User: The target is a GNAT family N-acetyltransferase from Deinococcus.
Target sequence: MPSPEFRRLTDVSLSEIVALQNHPLVRRTLPLAREAMTEDGARDFVKGKERLWAEHGYGPWAFFLGGKFVGWGGLQPEGLPSGEVEADLGLIVHPEYWGLGRQLYPEIVRRAFEDMGLPAITVLLPISRPGARSLKRLGYVTEGEIDYAGVRFIKYRLTSTG
Starting binder: MSDIDRLARRMENYLRLLFFFADSKEEAKSELRSFAEFVERQLRKTRNPEAKEYFREMLEVLRELIRA

Modelled complex:
């Protein structure tokens, strides 16, 4: 199995972005995306994500496997209700490659701490979720709760020393 | 961006992370069932009509994913 390659969204053709974002199973995980993405929409999407890189010094990657675009994401600056901006973990992977996350995660973490010098990575999970065991195994520590429209989320934080 | 949009982004991110962290299809379905129960509780508790509608839509998505 080839190792995943991390590139930038500008390295992906607009048609490949459209194909991923409009894939029926991907759209099920994006119920707020009411309209199919167009190539113009993909262009604006790429511009917006690259602006995060320009403004914050980090942002989402494009993931390639054997030269093929398979997904995008990793870390994005996310403004929390407290006013803080933290590196939020999130990604979209083509359904044919949904098992790929185990290969992606270690490299995401390595790049965050070693290449970018980020102080932390955050993950927000709904309160009382089973996924918390996996995060604790990976060294995440709980750092309070955040309410989004009456639904409580637990903030999990990983630091470079953890 | 509205409060419901922010909630939806967080819920949908969790859904995608669920597949990212699951060790097997069986574990993923177990976690999807737990998430559906959580959403059902939120649906019963909320007084916000827009949130109610979002939770109903999310439950339909979750039930489809559990069957697949």
């Amino acid at each position: 199995m080839p190792s995943p390659e991390f590139r930038r969204l500008t390295d992906v053709s607009l048609s490949e972005i459209v194909a991923l974002q409009n894939h029926p199973l991907v759209r099920r995980t994006l119920p707020l995306a009411r309209e199919a993405m167009t190539e113009d929409g993909a262009r604006d999407f790429v511009k917006g994500k690259e602006r995060l890189w320009a403004e914050h010094g980090y942002g989402p990657w494009a993931f390639f496997l054997g030269g093929k675009f398979v997904g995008w994401g990793g870390l994005q600056p996310e403004g929390l209700p407290s006013g803080e901006v933290e590196a939020d973990l999130g990604l979209i992977v083509h359904p044919e490659y949904w098992g790929l996350g185990r290969q992606l995660y270690p490299e995401i973490v390595r790049r965050a701490f070693e290449d970018m010098g980020l102080p932390a990575i955050t993950v927000l999970l709904p309160i009382s979720r089973p996924g918390a065991r996996s995060l604790k195994r990976l060294g995440y520590v709980t750092e309070g709760e955040i309410d989004y429209a009456g639904v409580r989320f637990i903030k999990y934080r990983l630091t470079s020393t953890g | 961006m509205s409060d419901i949009d922010r909630l939806a982004r967080r819920m949908e991110n969790y859904l995608r992370l669920l597949f990212f962290f699951a060790d097997s299809k069986e574990e993923a379905k177990s976690e999807l069932r737990s998430f559906a129960e959580f959403v059902e509780r939120q649906l019963r508790k909320t007084r916000n009509p827009e949130a109610k509608e979002y939770f109903r839509e999310m439950l339909e998505v979750l039930r489809e994913l559990i069957r697949a």
Every structure and every ranking discussed here is a model's prediction; none comes from an experiment. Take the starting binder as the reference. The first design carries F20Y, in helix 1, and F35I, in helix 2. How does it do?

Reply: It ranks far worse than the reference, which stays as it is. Phe20 rests against the target's Leu91, Gly101, Leu104 and Tyr105. Tyr20 keeps Leu91 but trades the other three for Ile92, Val93 and Trp98, and its side chain hydrogen-bonds to the backbone of Val93. Phe35 only grazes the target's Pro126 and Arg129, and Ile35 loses even that. Perhaps the polar hydroxyl suits this largely greasy patch poorly, though the two substitutions came together.

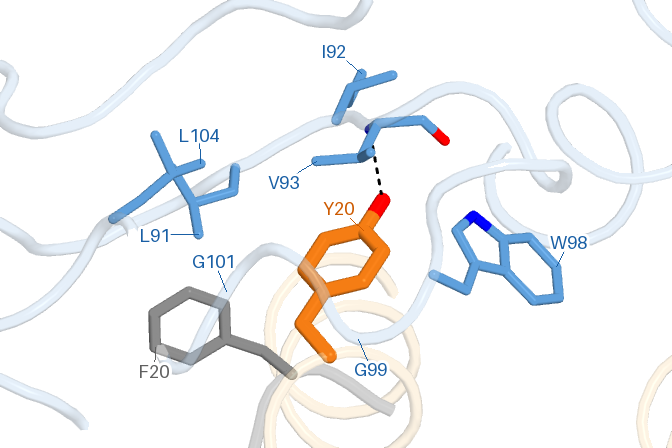
Close-up of F20Y, with the old side chain in gray, the new one in orange and the target's Leu91, Ile92, Val93, Trp98, Gly99, Gly101 and Leu104 in blue. Each close-up shows one of several predicted models, with close polar atoms joined by dashes; some don't hold up in repeat predictions, and the text doesn't count them.

User: Next, two neighbors near the start of helix 1: L7A and A8E. Does the reference survive the comparison?

Reply: It does, since this design ranks far worse. Leu7 touches the target's Tyr148, Ala149, Val151 and Phe153, while the smaller Ala7 reaches only Val151 and Phe153. Position 8 meets the target's Leu32 before and after, but Glu8 brings a charge to that nonpolar neighbor. The likeliest cost is the lost greasy bulk at position 7, although the pair can't be separated.

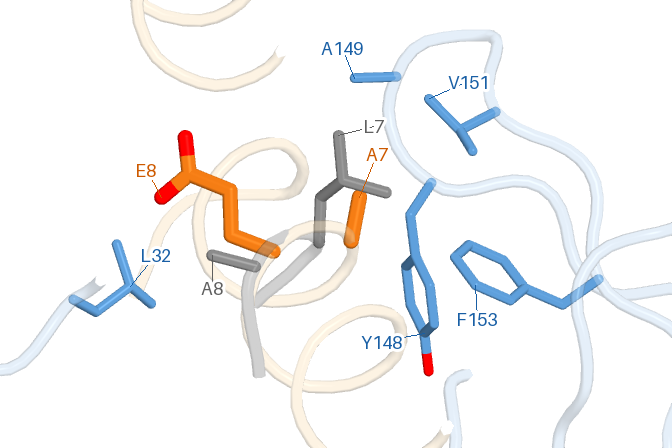
Close-up of L7A and A8E beside the target's Leu32, Tyr148, Ala149, Val151 and Phe153.

User: What about F21Y, toward the end of helix 1, with E64V in helix 3?

Reply: This design also ranks far worse, so the reference is unchanged. Phe21 sits against the target's Leu89 and Leu138; Tyr21 moves to Ser134 and Leu135. Glu64 forms a salt bridge with the target's Arg28, and Val64 still touches that arginine but has no charge to pair with it. Losing the salt bridge is one plausible cost, and the move at position 21 may be another.

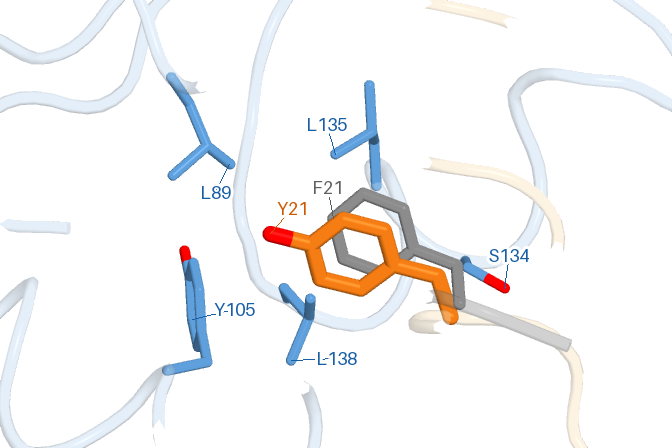
Close-up of F21Y with the target's Leu89, Tyr105, Ser134, Leu135 and Leu138.

User: F20Y appears again, now paired with Y54W in helix 3. Does a different partner change the result?

Reply: No, the design ranks far worse than the reference. Tyr20 makes the same exchange as before, giving up the target's Gly101, Leu104 and Tyr105 for Ile92, Val93 and Trp98, with the same hydrogen bond to the backbone of Val93. At position 54 the touch is slight either way: Tyr54 brushes the target's Pro31, Trp54 its Leu32. F20Y has now been in two designs that fall far behind, which casts suspicion on it, but neither design tests it alone.

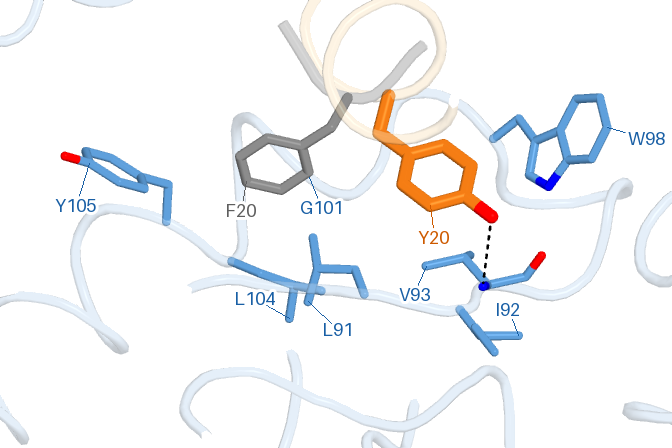
Close-up of F20Y with the target's Leu91, Ile92, Val93, Trp98, Gly101, Leu104 and Tyr105.

User: Then two changes of charge in helix 1: E12K and Y14D. How does that pair rank?

Reply: It ranks worse, and the reference holds. Glu12 lies against the target's Leu30 and Pro31. Lys12 touches Thr29 instead, and its side chain hydrogen-bonds to the backbone of Arg28 and Leu30. Tyr14 contacts the target's Leu125, Pro126 and Arg129 and hydrogen-bonds to Arg129; Asp14 gains a salt bridge with that arginine but loses Pro126. The whole binder also settles differently, and Ala8 leaves the target's Leu32. Asp14 has no aromatic ring to cover the surface, which may outweigh its new charge pairing.

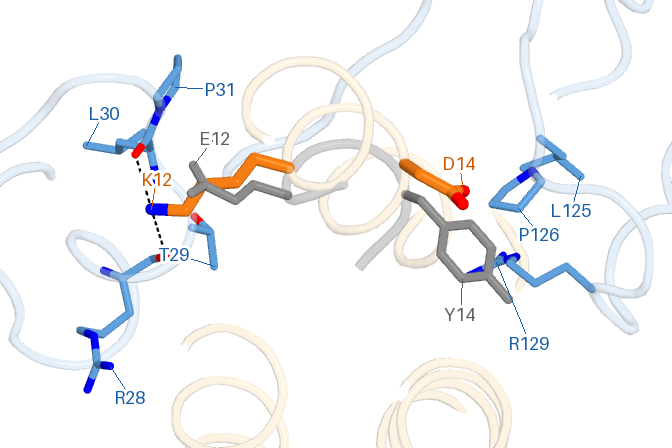
Close-up of Y14D and E12K with the target's Arg28, Thr29, Leu30, Pro31, Leu125, Pro126 and Arg129.

User: F35Y in helix 2 and Y54F in helix 3 move one hydroxyl on and another off. What follows?

Reply: The design ranks worse than the reference. Both positions touch the target only lightly: Tyr35 keeps a graze on Pro126 but loses the one on Arg129, and Phe54 brushes Pro31 just as Tyr54 does. Elsewhere, the binder's Glu57 gains a salt bridge with the target's Arg34, while Met11 loses Phe153. These contacts don't account for the drop.

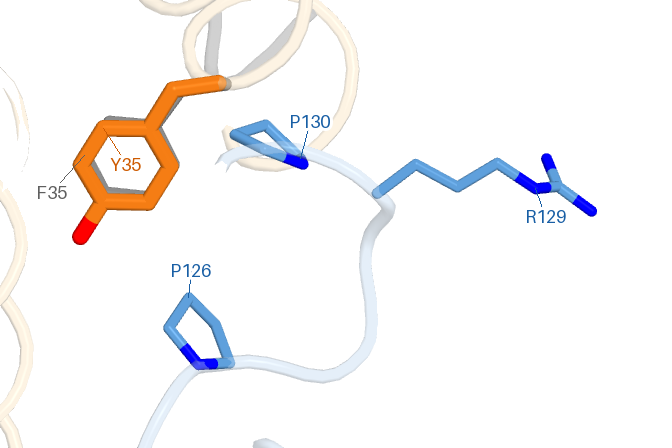
Close-up of F35Y with the target's Pro126, Arg129 and Pro130.

User: The next two substitutions both trim side chains: F19L in helix 1 and V61A in helix 3. Where does that design land?

Reply: It ranks better, so Leu19 and Ala61 both enter the reference. Leu19 still covers the target's Trp98, as Phe19 does, and now shares a backbone-to-backbone hydrogen bond with Gly99. Phe20 gains bonds of the same kind with Gly99 and Leu100. Ala61 keeps Val61's contact with the target's Arg28 and adds Pro31. On the other side of the ledger, Phe21 leaves Leu89 and Glu31 leaves Pro130. Smaller side chains may let the backbone come closer here, but the gain belongs to the pair.

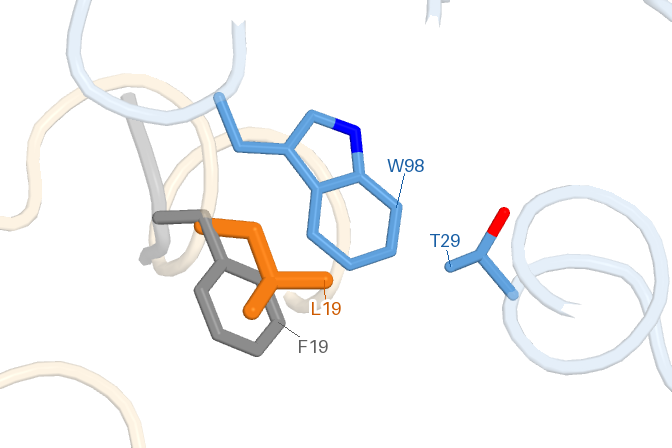
Close-up of F19L with the target's Thr29 and Trp98.

User: Against that updated reference, L7F in helix 1 comes with R41H in helix 2. Does a larger side chain at position 7 help?

Reply: The design ranks far worse, so Leu7 and Arg41 stay. Phe7 meets the same four target residues as Leu7: Tyr148, Ala149, Val151 and Phe153. Neither Arg41 nor His41 has a steady contact. Nearby, the binder's Asp3 comes close to the target's Asp147, a pairing of like charges, and Phe20 loses Val93 and its backbone bond to Gly99. Phe7 may simply be too bulky for a site that Leu7 fills well.

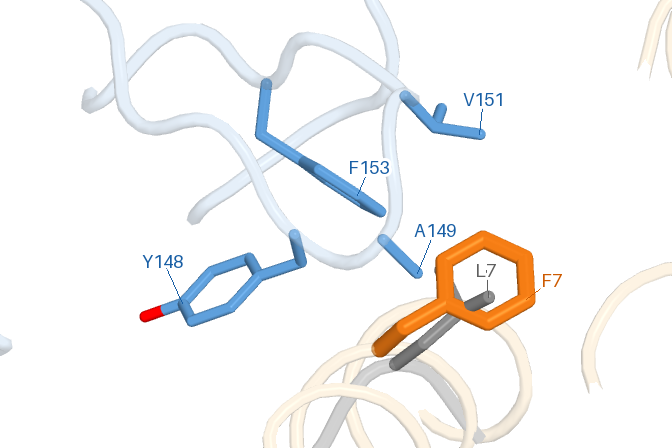
Close-up of L7F with the target's Tyr148, Ala149, Val151 and Phe153.

User: E12W in helix 1 and F38Y in helix 2 are next. Does an aromatic ring suit position 12?

Reply: Not in this pairing, which ranks worse than the reference. Glu12 now touches the target's Leu30 and Pro31, and its side chain hydrogen-bonds to the backbone of Leu32. Trp12 touches Thr29 and Pro31 without that bond, whose loss is a plausible cost. Tyr38 keeps Phe38's contact with the target's Pro126 but exchanges Val151 for Arg129. Ala8 also loses Leu32, and Met58 loses Pro31.

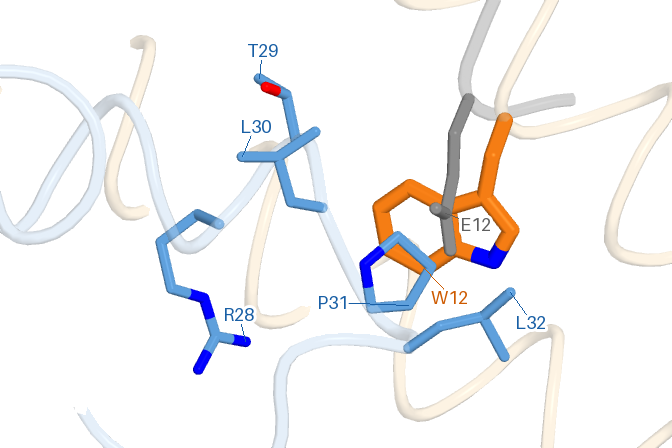
Close-up of E12W with the target's Arg28, Thr29, Leu30, Pro31 and Leu32.

User: Both of the next changes fall in helix 3: M58P and L65S. What do they do?

Reply: Together they rank worse, and the binder shifts on the target. Pro58 touches the target's Pro31, as Met58 does, and adds Arg34. Leu65 covers Leu25, Arg28, Thr29 and Trp98, whereas Ser65 keeps only Arg28. New hydrogen bonds link the binder's Asn13 to the target's Glu78 and Asp88, yet Leu7 loses Phe153. Proline tends to disrupt a helix, which may explain part of the shift, and the small, polar Ser65 can't be ruled out as a cause.

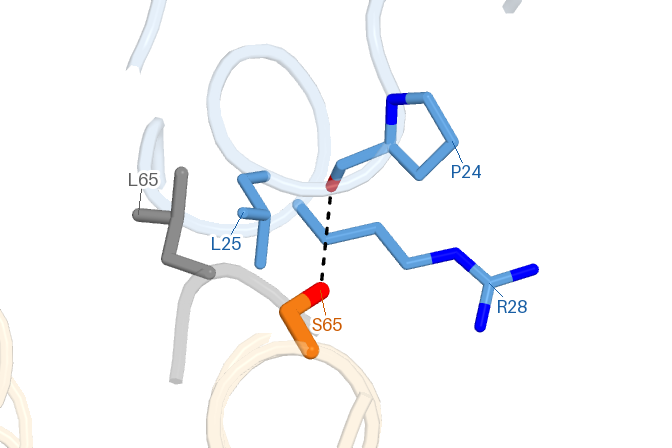
Close-up of L65S, with the old binder laid onto the new pose, and the target's Pro24, Leu25 and Arg28.

User: Now E12Q, which removes a charge, and F21M, which removes a ring, both in helix 1. Better or worse?

Reply: Worse, so Glu12 and Phe21 remain. Gln12's side chain hydrogen-bonds to the backbone of the target's Leu30 rather than Leu32, and its contact with Pro31 is gone. In the current reference Phe21 sits against Gly101 and Tyr105; Met21 merely skims Arg102. Further along the helix, Leu17 loses Leu89 and Phe20 loses Val93. The missing aromatic ring at position 21 is a reasonable suspect, but not an isolated one.

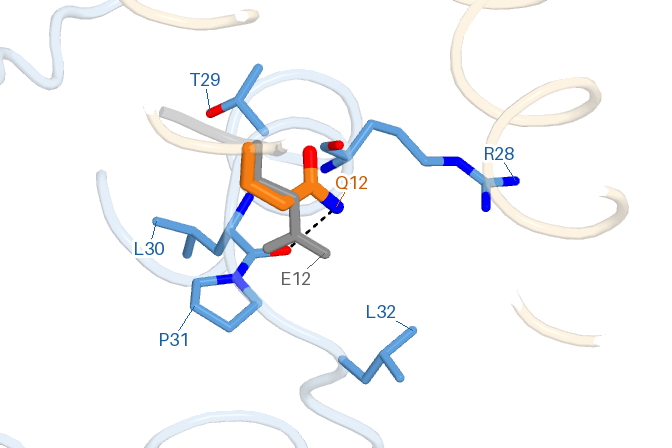
Close-up of E12Q with the target's Arg28, Thr29, Leu30, Pro31 and Leu32.

User: E31Q in helix 2 is tried with L65Y in helix 3. How does the reference compare?

Reply: The reference stays ahead; this design ranks worse. Position 31 hardly changes, with Glu31 and Gln31 each brushing the target's Pro130. Tyr65 keeps Leu25 but gives up Arg28, Thr29 and Trp98, all of which Leu65 covers. Phe20 gains Tyr105 and loses Val93, and Leu19 loses its backbone bond to Gly99. The larger, more polar tyrosine probably fits the space under Leu65 less well.

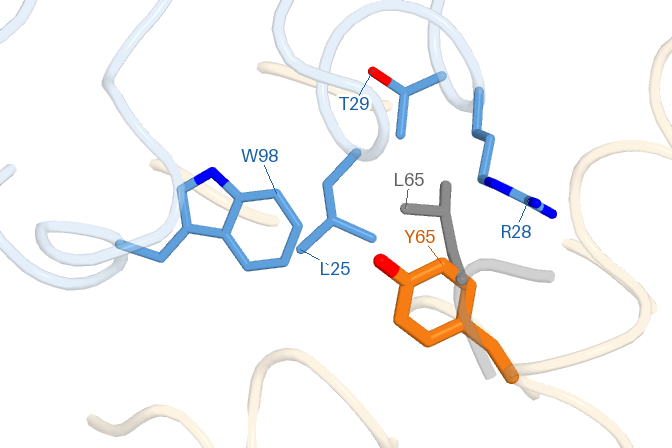
Close-up of L65Y with the target's Leu25, Arg28, Thr29 and Trp98.

User: What happens with L15M in helix 1 and F38Q in helix 2?

Reply: That design ranks worse too. Met15 touches the target's Thr29 just as Leu15 does. Phe38 rests on Pro126 and Val151; Gln38 loses both and instead forms a side-chain hydrogen bond to the backbone of Ile127. Phe20 also loses its backbone bonds to Gly99 and Leu100. One hydrogen bond may not repay the nonpolar contact that Phe38 provides.

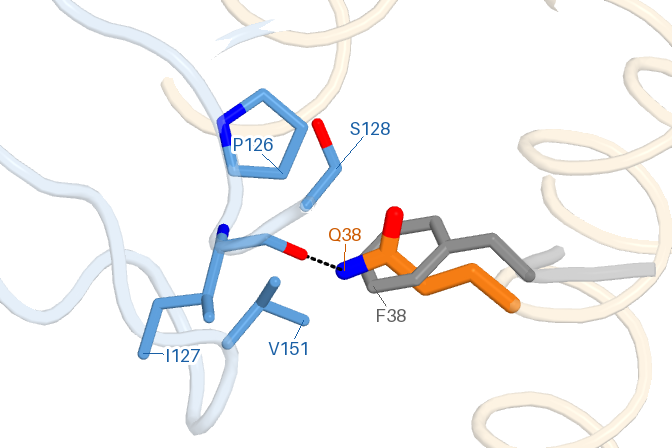
Close-up of F38Q with the target's Pro126, Ile127, Ser128 and Val151.

User: R10H in helix 1 is combined with Y54F in helix 3. Does losing the arginine matter?

Reply: Not detectably: the design ranks about the same, and the reference is kept. Arg10 forms a salt bridge with the target's Asp88 and touches Leu124, Tyr148 and Phe153. His10 keeps those three neighbors and hydrogen-bonds to Glu78 instead. The binder's Arg6 also picks up a salt bridge with Glu78, and Phe54 rests on Leu32. One polar link to an acidic residue seems to stand in for another.

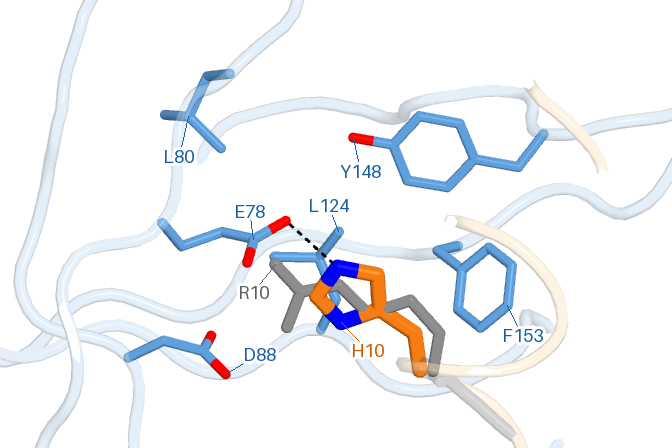
Close-up of R10H with the target's Glu78, Leu80, Asp88, Leu124, Tyr148 and Phe153.

User: R16Q in helix 1 and E31Q in helix 2 each swap a charged side chain for a neutral one. Where does that leave the design?

Reply: It ranks better, and Gln16 and Gln31 join the reference. Arg16 touches the target's Thr29 and Ile92, and its side chain hydrogen-bonds to the backbone of Thr29 and Leu91. Gln16 keeps Ile92 and a single hydrogen bond, to Thr29. Gln31 still only grazes the target, at Arg129 and Pro130. Arg9 even loses its salt bridge with Glu78, so the contacts alone don't explain the gain. A neutral side chain may be easier to bury beside Ile92 than a charged one.

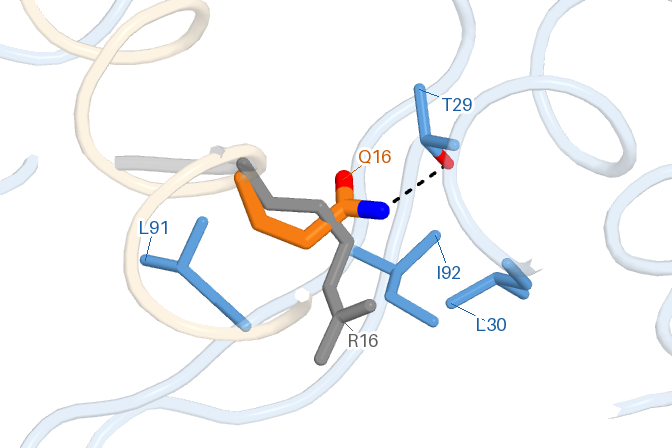
Close-up of R16Q with the target's Thr29, Leu30, Leu91 and Ile92.

User: With those in place, Y14Q in helix 1 and E57S in helix 3 come next. Can the binder spare Tyr14 and Glu57?

Reply: The prediction says not both at once, as the design ranks worse. Gln14 keeps the target's Leu125 and Pro126 but loses both the contact and the hydrogen bond that Tyr14 makes with Arg129. Glu57 forms a salt bridge with the target's Arg34, while Ser57 merely skims Pro31. Arg9 recovers its salt bridge with Glu78, evidently without making up the difference. Weaker ties to two target arginines are the likely cost.

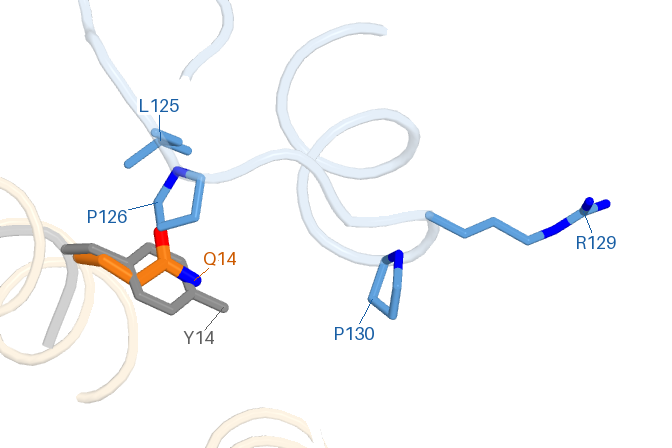
Close-up of Y14Q with the target's Leu125, Pro126, Arg129 and Pro130.

User: R6K in helix 1 and D23E in the loop after it both preserve charge. Is there any effect?

Reply: Hardly any; the design ranks about the same, and the reference stays. Lys6 touches the target's Tyr148, as Arg6 does. Glu23 keeps Asp23's salt bridge with the target's Arg102 and adds some direct contact with it. Keeping the charge at each position probably explains the small effect.

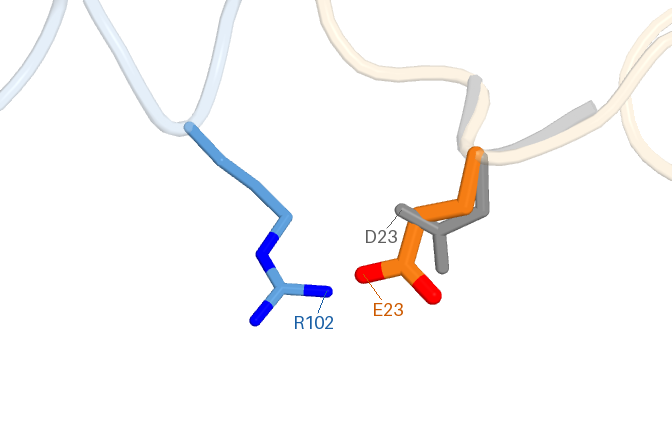
Close-up of D23E with the target's Arg102.

User: E12Q returns, this time with M11L beside it in helix 1. Does the new partner rescue it?

Reply: No, this design ranks far worse. Leu11 touches the target's Phe153 just as Met11 does. In the reference Glu12 contacts Leu30, Pro31 and Leu32 and hydrogen-bonds to the backbone of Leu32; Gln12 has only Thr29 and Leu30, with no such bond. Ala8 loses Leu32 as well, and Phe20 loses Val93 and its backbone bond to Gly99. The lost hydrogen bond at position 12 may contribute, though M11L hasn't been tested separately.

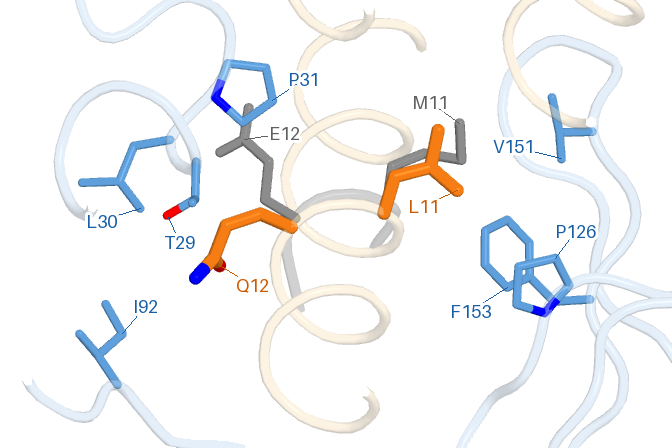
Close-up of E12Q and M11L with the target's Thr29, Leu30, Pro31, Ile92, Pro126, Val151 and Phe153.

User: Finally for helix 1, Q16K puts a positive charge back at position 16, alongside S34R in helix 2. How does that fare?

Reply: It ranks far worse, leaving the reference as it was. Lys16 still touches the target's Ile92 but lacks Gln16's hydrogen bond to Thr29. Ser34 hydrogen-bonds to the target's Arg129; the binder's new Arg34 bonds to it through its backbone and also touches Pro130. Phe20 loses Val93 and its backbone bonds to Gly99 and Leu100. Bringing a positive side chain near the target's Arg129 is a plausible problem, as is the charge at position 16.

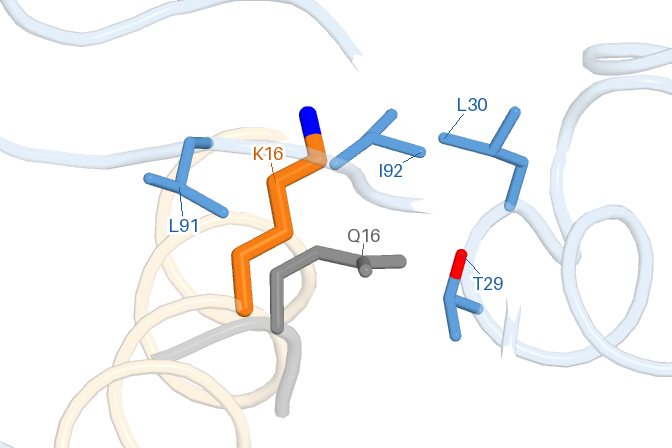
Close-up of Q16K with the target's Thr29, Leu30, Leu91 and Ile92.

User: Which design is the overall best, then?

Reply: The reference as it now stands: the starting binder plus F19L, V61A, R16Q and E31Q. It ranks far better than the start, and its interface is predicted with confidence.
Final binder: MSDIDRLARRMENYLQLLLFFADSKEEAKSQLRSFAEFVERQLRKTRNPEAKEYFREMLEALRELIRA

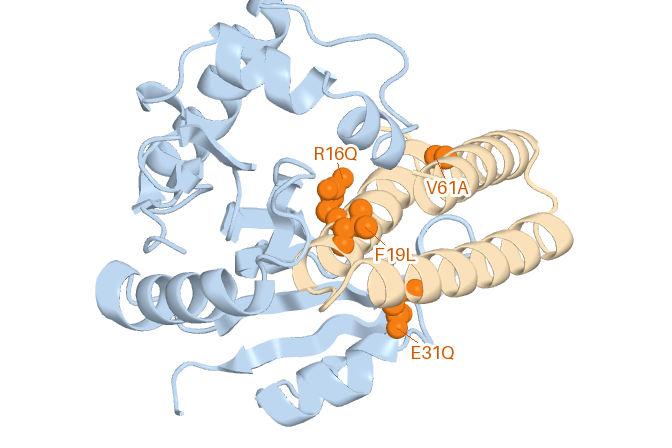
The whole final complex, with the target in pale blue, the binder in pale orange and the side chains that differ from the start as orange spheres.

User: What does this target want from a binder?

Reply: The predictions favor a greasy first helix framed by well-placed charges. Leu7 suits the patch formed by Tyr148, Ala149, Val151 and Phe153: designs with a smaller or a larger side chain there both rank far worse. Phe20 and Phe21 serve the region around Leu91, Gly101 and Tyr105. Tyrosine at either position, or methionine at 21, appears only in designs that rank lower. Phe38, on Pro126 and Val151, and Leu65, near Arg28, Thr29 and Trp98, also look best left nonpolar.

Polar groups matter at particular points. Glu12 holds the backbone of Leu32, and lysine, tryptophan and glutamine all come with lower rankings there. Tyr14 combines a ring with a hydrogen bond to Arg129, which neither aspartate nor glutamine matches. Acidic side chains at 23, 57 and 64 answer the target's Arg102, Arg34 and Arg28. Positions 6 and 10 seem more tolerant, accepting lysine and histidine respectively.

At 16, neutral glutamine is favored over arginine or lysine, and trimmed side chains at 19 and 61 go with a gain. What to avoid is added positive charge near the target's arginines, polar swaps at the greasy positions, and proline within helix 3. Since every design changed two residues at once, these remain leanings rather than rules for any single substitution.